# Mutations in a nanobody against a Proteus terrae leucine-rich repeat protein

The nanobody covers a surface formed by β-strands and neighbouring loops of a leucine-rich repeat domain-containing protein from Proteus terrae. Hydrophobic and aromatic side chains lie there alongside polar and acidic ones.

Target sequence, possibly a single domain: MLHQHSTSKSKSKSKSELNLDSADHKEIDSFITSPSLYTVISAYNNQLAHIPIEIEKLTQLQMLDLGHNKINHIIDEIGKLKELQFIYLSDNNLG

Starting nanobody, 113 residues: EVQLVESGGGVVQPGGSLRLSCVASRITFGDLDMAWYRQTPGNQRDWLATINQKDKTLYADSVKGRFTVSRDNAKNTVYLQMNSLRPEDTALYYCRDLFFGYWGQGTLVTVSS

The predicted pose of the binder on its target:
């Protein structure tokens, strides 16, 4: 049985938030080392051309900020993320 | 364009409270998702809280239960109520418009004994 993550009752310390803002990243997949645990990923103001390849593995993700990048299309796998309520793609190449 | 001005920062003792305000100059303020961030010297801005157009909220683990984001669309204002403040909450606090990506200039909060 897979153990249950992300119950909201008693988290004293969590590395469930990944901040990769403003660091000239061209991809962030290599930084997503524990995809099932992240609830927030921010990679604002980088040079990403794509939404992260393994996006569907981010099953606990609630917020994704990819604003100020070079993303040119949204992939269908985003629709599989049932916890994702806050997604931001401002100032990209979605045209 | 959006212009954002934060206010309400100051010096408080640990365990104290502050309420920050962010006033936006925007005709359609009710259409914006708004967020609060903070920054310590030498570090990137850390996300704290988001409030969407329907008043749904999300909080970083570090502030959940202590901070509350709210909005008053009639006043074009977003608030951050900060309770049970700790020395590690000392930072420059920013609001951000998540639709257009504008930032305010920041308001300083210092928590010291």
């Amino acid at each position: 049985m897979l153990h249950q993550h992300s119950t909201s009752k008693s988290k004293s310390k969590s590395k469930s938030e990944l901040n990769l803002d403003s660091a000239d990243h061209k991809e962030i997949d290599s930084f997503i080392t524990s995809p099932s645990l992240y609830t927030v990923i921010s990679a604002y103001n980088n040079q990403l051309a794509h939404i992260p390849i393994e996006i569907e593995k981010l099953t606990q993700l609630q917020m994704l900020d990819l604003g100020h990048n070079k993303i040119n299309h949204i992939i269908d796998e985003i629709g599989k993320l049932k916890e994702l309520q806050f997604i931001y793609l401002s100032d990209n190449n979605l045209g | 364009e959006v212009q954002l001005v934060e206010s309400g920062g100051g010096v408080v003792q640990p365990g104290g409270s502050l309420r920050l305000s962010c006033v936006a100059s925007r005709i359609t303020f009710g259409d914006l998702d708004m967020a609060w961030y903070r920054q310590t010297p030498g570090n990137q801005r850390d996300w704290l809280a988001t409030i969407n157009q329907k008043d749904k909220t999300l909080y970083a683990d570090s502030v959940k239960g202590r901070f509350t984001v709210s909005r008053d669309n009639a006043k074009n204002t977003v608030y951050l109520q900060m309770n049970s403040l700790r020395p590690e909450d000392t930072a420059l606090y920013y609001c951000r418009d998540l639709f257009f990506g504008y930032w305010g200039q920041g308001t300083l909060v210092t928590v010291s004994s």

Numbering is sequential along each chain, without an antibody scheme. The nanobody's CDR loops and framework initially rest on the target's Val40, Tyr44, Met63, Phe86 and Tyr88, with polar contacts that include target Asp65 and the stretch from Ser14 to Asp21. All structures and binding changes here are computed predictions, not measurements. Each variant is built on and compared with the working design, the best up to that point, beginning with the starting nanobody.

Variant 1. Leu98Trp replaces a CDR3 leucine that packs against target Tyr88. One would expect this variant to bind far more weakly than the working design, and it is dropped. No reliable binding position emerges for it. The double ring of tryptophan may be too bulky for the space beside the tyrosine.

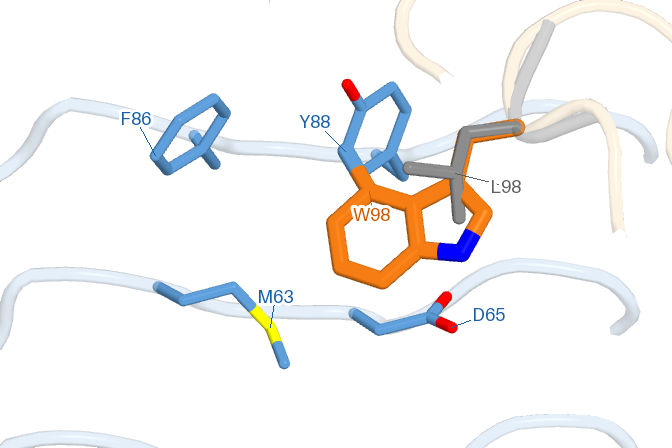
Leu98Trp beside target Met63, Asp65, Phe86 and Tyr88, with the old side chain in gray, the new one in orange and target residues in blue. Only one of the repeated predictions is pictured each time, with dashes for its possible hydrogen bonds; the text counts only contacts that most of the models share.

Variant 2. Leu58Ile alters a CDR2 residue lying against target Gln62, Met63 and Phe86. The binder may well bind more avidly, according to the model, and this becomes the working design. Isoleucine keeps all three partners, while the nanobody's Trp103 gains packing and a hydrogen bond with target Tyr44. Moving the side-chain branch closer to the backbone may seat the whole nanobody a little differently.

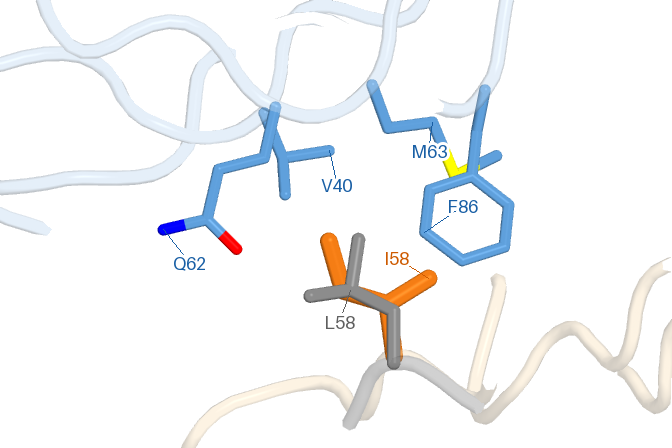
Leu58Ile with target Val40, Gln62, Met63 and Phe86.

Variant 3. Lys56Asp reverses the charge of a CDR2 residue that now only grazes target Gln85 and Phe86. The prediction is much looser binding, so lysine stays. The variant cannot be placed with confidence, and such light contacts do not explain so large a loss.

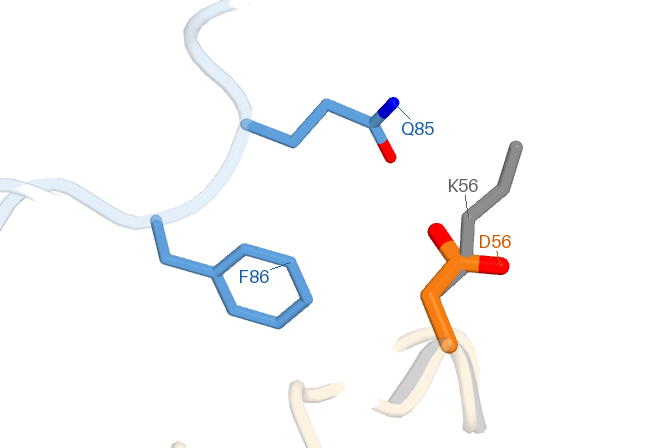
Lys56Asp, overlaid on the earlier design's pose, with target Gln85 and Phe86.

Variant 4. Arg96Thr changes the CDR3 arginine that packs on target Tyr44 and forms a salt bridge with target Asp65. Far weaker binding is expected, and the mutation is discarded. The model finds no dependable pose, plausibly because a short, neutral threonine can neither pair with the aspartate's charge nor lie along the tyrosine.

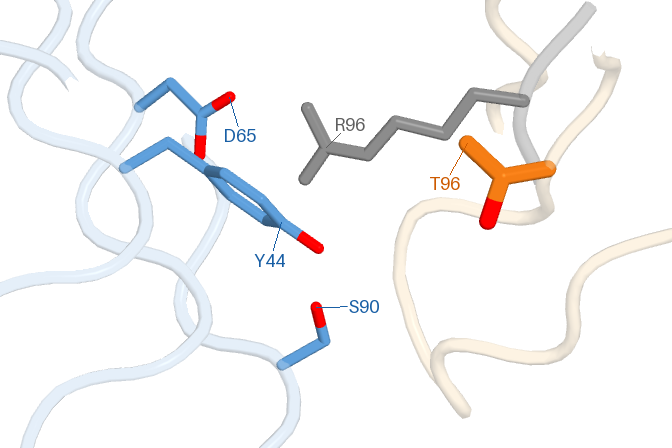
Arg96Thr with target Tyr44, Asp65 and Ser90.

Variant 5. Leu98Val shortens the CDR3 leucine, which in the working design packs on target Tyr88 and hydrogen-bonds through its backbone to target Ser90. The binder is predicted to bind much less avidly, and leucine is kept. The complex is too uncertain to assign contacts. Valine is still hydrophobic but may not reach far enough to cover the tyrosine.

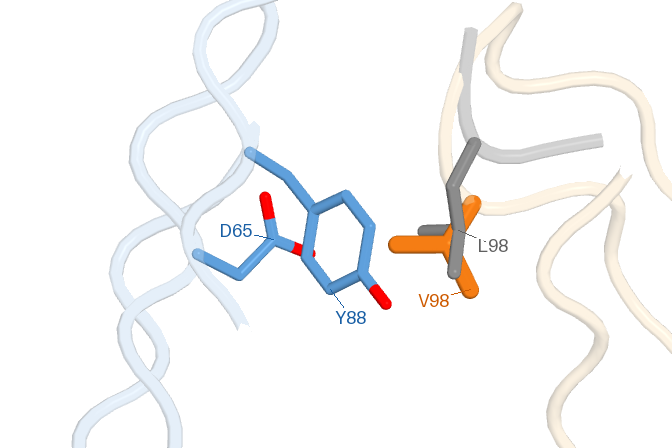
Leu98Val with target Asp65 and Tyr88.

Variant 6. Asp33Pro + Thr57Ala changes a CDR1 aspartate that packs on and hydrogen-bonds to target Tyr88, and a CDR2 threonine that brushes target Phe86. With this pair, the model shows far looser binding, and neither mutation is retained. No clear binding position results. Proline cannot make the aspartate's side-chain hydrogen bond and constrains the backbone, though either mutation could be responsible.

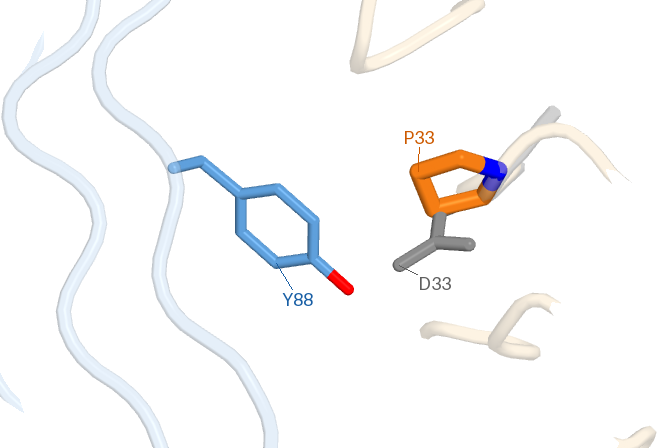
Asp33Pro, overlaid on the earlier design's pose, with target Tyr88.

Variant 7. Asp33Phe + Thr57Ser acts on the same neighbours of target Tyr88 and Phe86. One would expect much weaker binding than with the working design, which stands. The pose is again uncertain. Phenylalanine exchanges a small hydrogen-bond acceptor for a large nonpolar ring that may fit poorly, but its effect cannot be separated from the serine's.

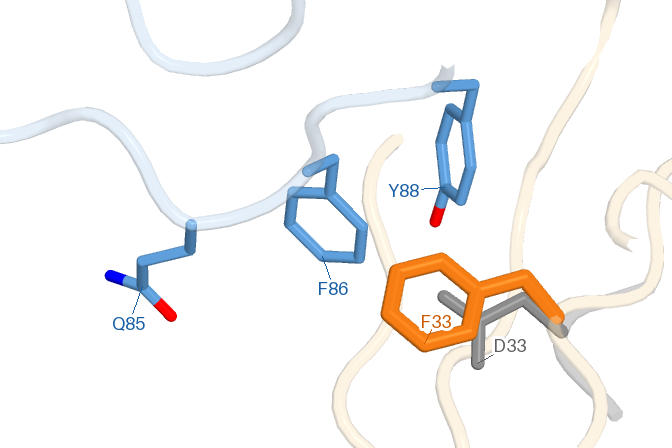
Asp33Phe, overlaid on the earlier design's pose, with target Gln85, Phe86 and Tyr88.

Variant 8. Arg96Lys keeps the positive charge at the position facing target Tyr44 and Asp65. The modelled binder binds far less avidly, so arginine remains. With no trustworthy pose even for lysine, charge alone appears insufficient. Arginine's longer reach and flat guanidinium group probably suit both the carboxylate and the aromatic ring.

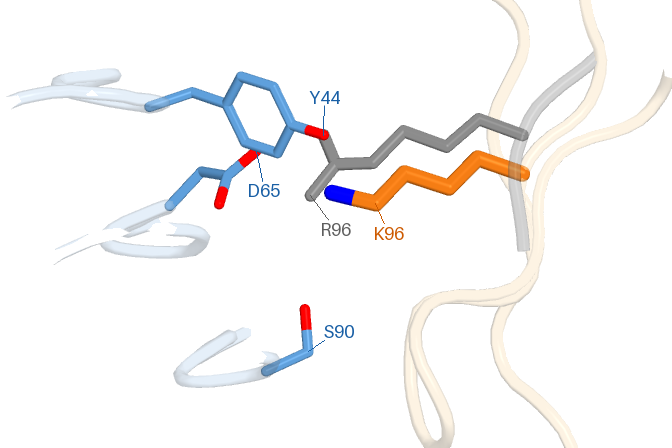
Arg96Lys with target Tyr44, Asp65 and Ser90.

Variant 9. Thr57Val + Ile58Val alters adjacent CDR2 residues, the first skimming target Phe86 and the second packing on target Gln62, Met63 and Phe86. Much looser binding is predicted, and the pair is set aside. The model cannot position this variant reliably. One mutation removes a hydroxyl and the other a carbon from a packed side chain, and this result cannot apportion the loss.

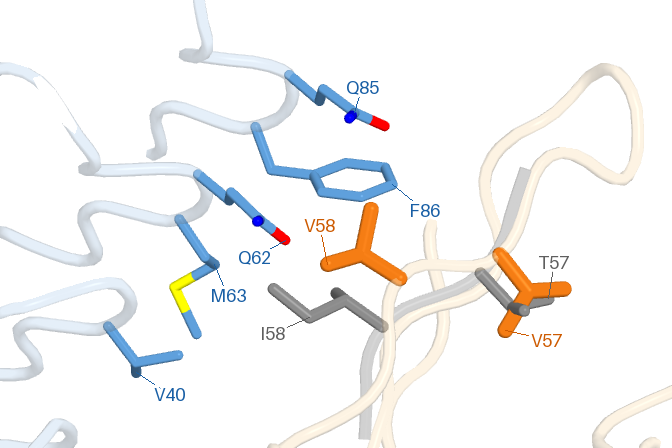
Thr57Val + Ile58Val with target Val40, Gln62, Met63, Gln85 and Phe86.

Variant 10. Asp33Ser + Arg96Ala trims the nanobody's hydrogen-bond partner for target Tyr88 and its salt-bridge partner for target Asp65. The variant is expected to bind far more weakly and is not carried forward. It has no well-defined pose. Given variants 4 and 8, losing the arginine could suffice, so little is learned about serine.

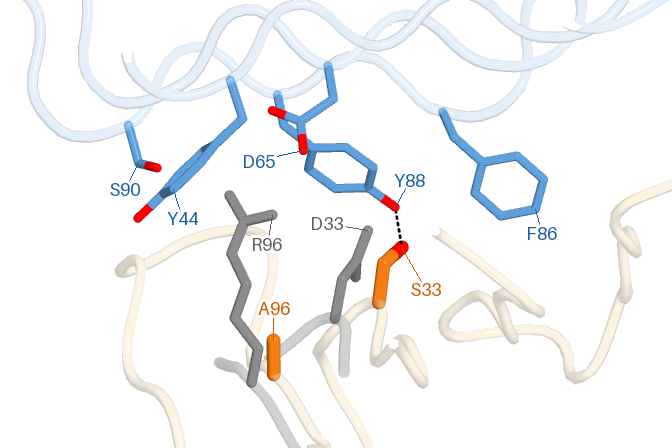
Asp33Ser + Arg96Ala with target Tyr44, Asp65, Phe86, Tyr88 and Ser90.

Variant 11. Asp33Val + Arg96Gln neutralizes the same two residues, which between them contact target Tyr44, Asp65 and Tyr88. In the model the binder binds much less avidly, and the working design is unchanged. Its placement is unresolved. Glutamine can hydrogen-bond but cannot form a salt bridge, and valine has no polar group for the tyrosine, so both may contribute.

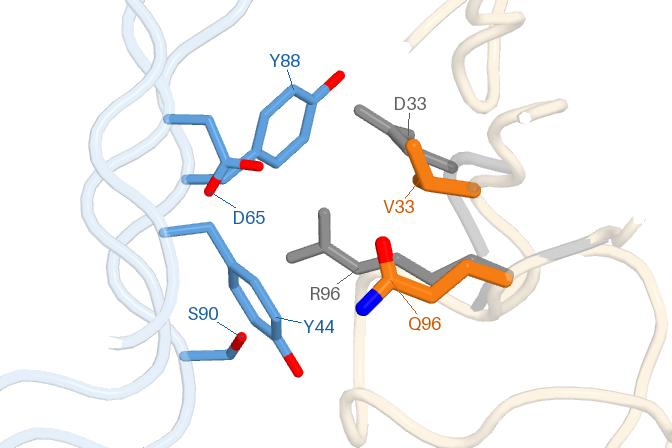
Asp33Val + Arg96Gln, overlaid on the earlier design's pose, with target Tyr44, Asp65, Tyr88 and Ser90.

Variant 12. Leu98Glu puts an acid in place of the CDR3 leucine lying on target Tyr88. What the prediction shows is far looser binding, and the mutation is dropped. No credible complex is obtained. A carboxylate here would probably be partly buried and close to the like charge of target Asp65.

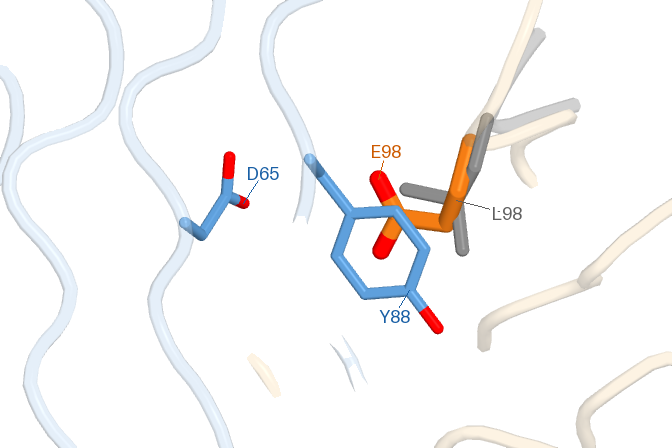
Leu98Glu with target Asp65 and Tyr88.

Variant 13. Ile58Val, now alone, shortens the CDR2 side chain against target Gln62, Met63 and Phe86. One would expect much weaker binding, so isoleucine stays. The pose is unreliable, and this mutation is enough to account for variant 9. Since both leucine and isoleucine support a modelled interface, the site seems to need a side chain of their size.

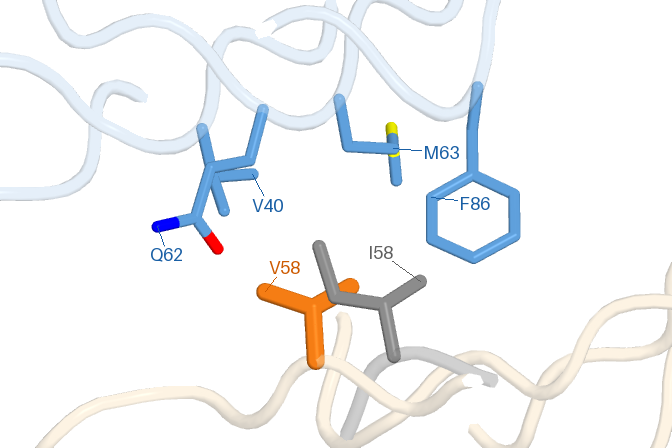
Ile58Val with target Val40, Gln62, Met63 and Phe86.

Variant 14. Leu98Phe introduces an aromatic ring at the CDR3 position that contacts target Tyr88 and, through its backbone, target Ser90. The binder is predicted to bind far more avidly and becomes the working design. Phenylalanine preserves both contacts and also packs on target Met63. It probably fills a hydrophobic space that leucine covers less fully, valine leaves open and tryptophan overcrowds.

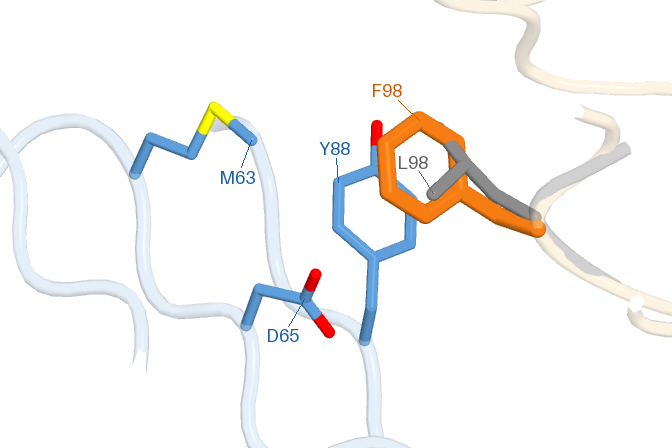
Leu98Phe with target Met63, Asp65 and Tyr88.

Variant 15. Thr50Val swaps a hydroxyl for a methyl group on a CDR2 residue that packs against target Phe86. Much looser binding is computed, and threonine is retained. Valine touches target Met63 and Tyr88 as well as Phe86, but the nanobody's Phe98 loses its contact with Met63. The valine may disturb the ring's seating, so touching more residues need not mean a better fit.

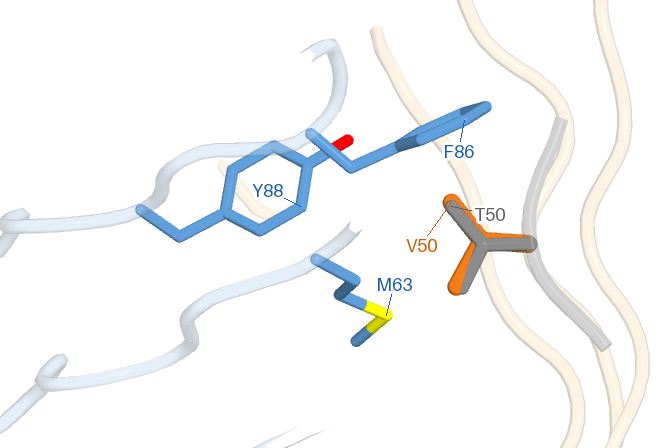
Thr50Val with target Met63, Phe86 and Tyr88.

Variant 16. Tyr59His + Gly101Asn changes a CDR2 tyrosine that grazes target Glu17 and a CDR3 glycine with no consistent target contact. The variant is expected to bind more tightly, and both mutations enter the working design. His59 still only brushes Glu17, whereas Asn101 packs on target Tyr44 and hydrogen-bonds to target Ser90. The nanobody's Phe98 also gains contact with target Asp65. These contacts suggest that the asparagine's amide suits this polar edge, but neither mutation is tested alone.

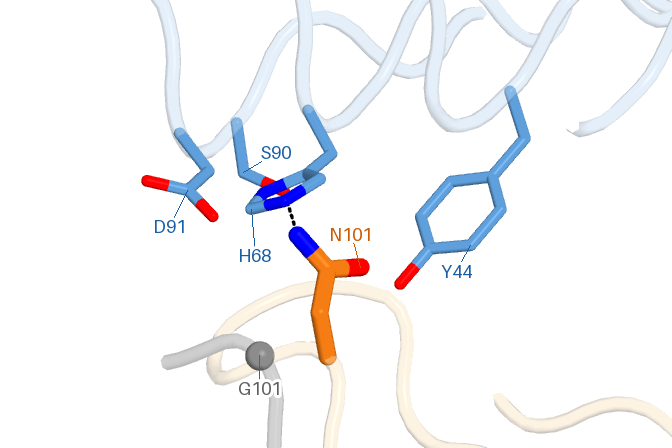
Gly101Asn with target Tyr44, His68, Ser90 and Asp91.

Variant 17. Phe99Asn replaces a CDR3 ring that makes only marginal contact with target Ser90. The modelled binder binds about as before, and the working design keeps phenylalanine. Asparagine's contact with Ser90 is equally faint, suggesting that this side chain contributes little to the interface.

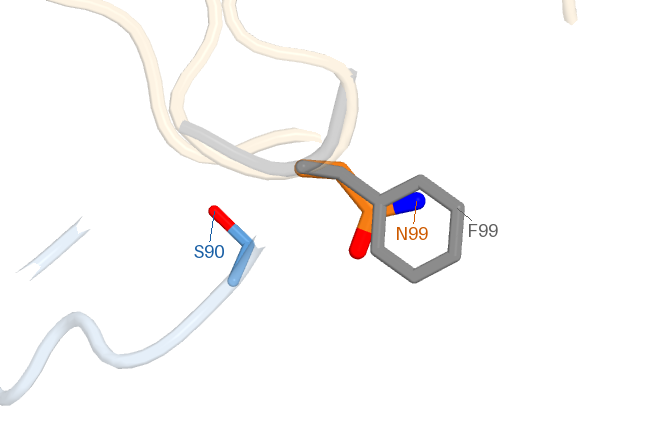
Phe99Asn with target Ser90.

Variant 18. Asp33Glu + Phe98Leu lengthens the CDR1 acid bonded to target Tyr88 and restores leucine where the CDR3 ring packs on target Met63, Asp65 and Tyr88. The prediction is far looser binding, and the pair is rejected. No firm pose is found. Undoing variant 14 probably costs packing, but earlier designs keep their pose with leucine, so glutamate's extra length may also matter.

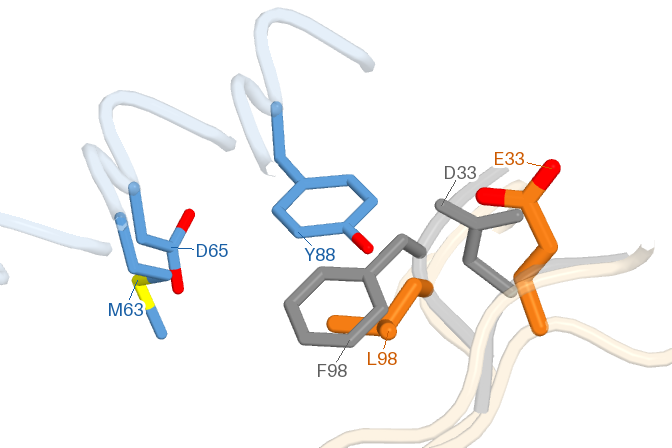
Asp33Glu + Phe98Leu with target Met63, Asp65 and Tyr88.

The best design overall is variant 16, which carries Leu58Ile + Tyr59His + Leu98Phe + Gly101Asn. Its interface is modelled with confidence, and it is predicted to bind far more tightly than the starting nanobody.

Final sequence: EVQLVESGGGVVQPGGSLRLSCVASRITFGDLDMAWYRQTPGNQRDWLATINQKDKTIHADSVKGRFTVSRDNAKNTVYLQMNSLRPEDTALYYCRDFFFNYWGQGTLVTVSS

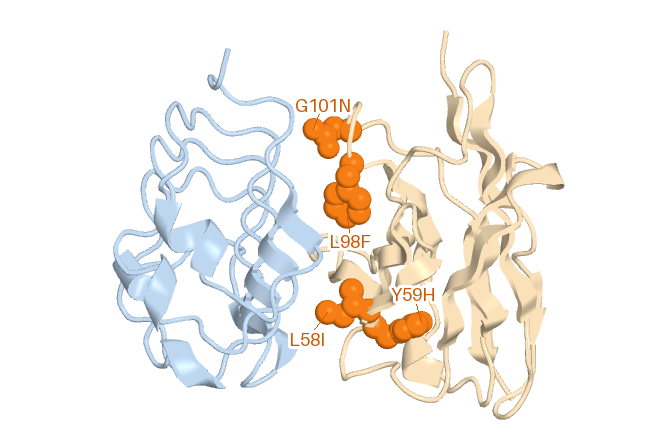
The whole final complex, with the target in pale blue, the nanobody in pale orange and side chains that differ from the start as orange spheres.

Against this target, the predictions favor closely sized hydrophobic side chains over the Met63, Phe86 and Tyr88 patch. In the nanobody, that means phenylalanine at 98 and isoleucine at 58, with threonine preferred to valine at 50. Next to the patch they favor arginine at nanobody position 96, pairing with target Asp65 and lying on target Tyr44. The nanobody's Trp103 and Asn101 add packing and hydrogen bonds around target Tyr44 and Ser90, although Asn101 is only tested together with His59.

The predictions also favor keeping the nanobody's Lys56 near target Gln85 and its Asp33 bonded to target Tyr88, with the caveat that Asp33 is never changed alone. Nanobody Gln44, Trp47, Asn52 and Asp61 contact the target in both the starting and final designs but are untested, while position 99 tolerates asparagine. The nanobody changes to avoid, by these predictions, are tryptophan, valine or glutamate at 98, valine at 50 or 58, aspartate at 56, and replacement of Arg96, even by lysine.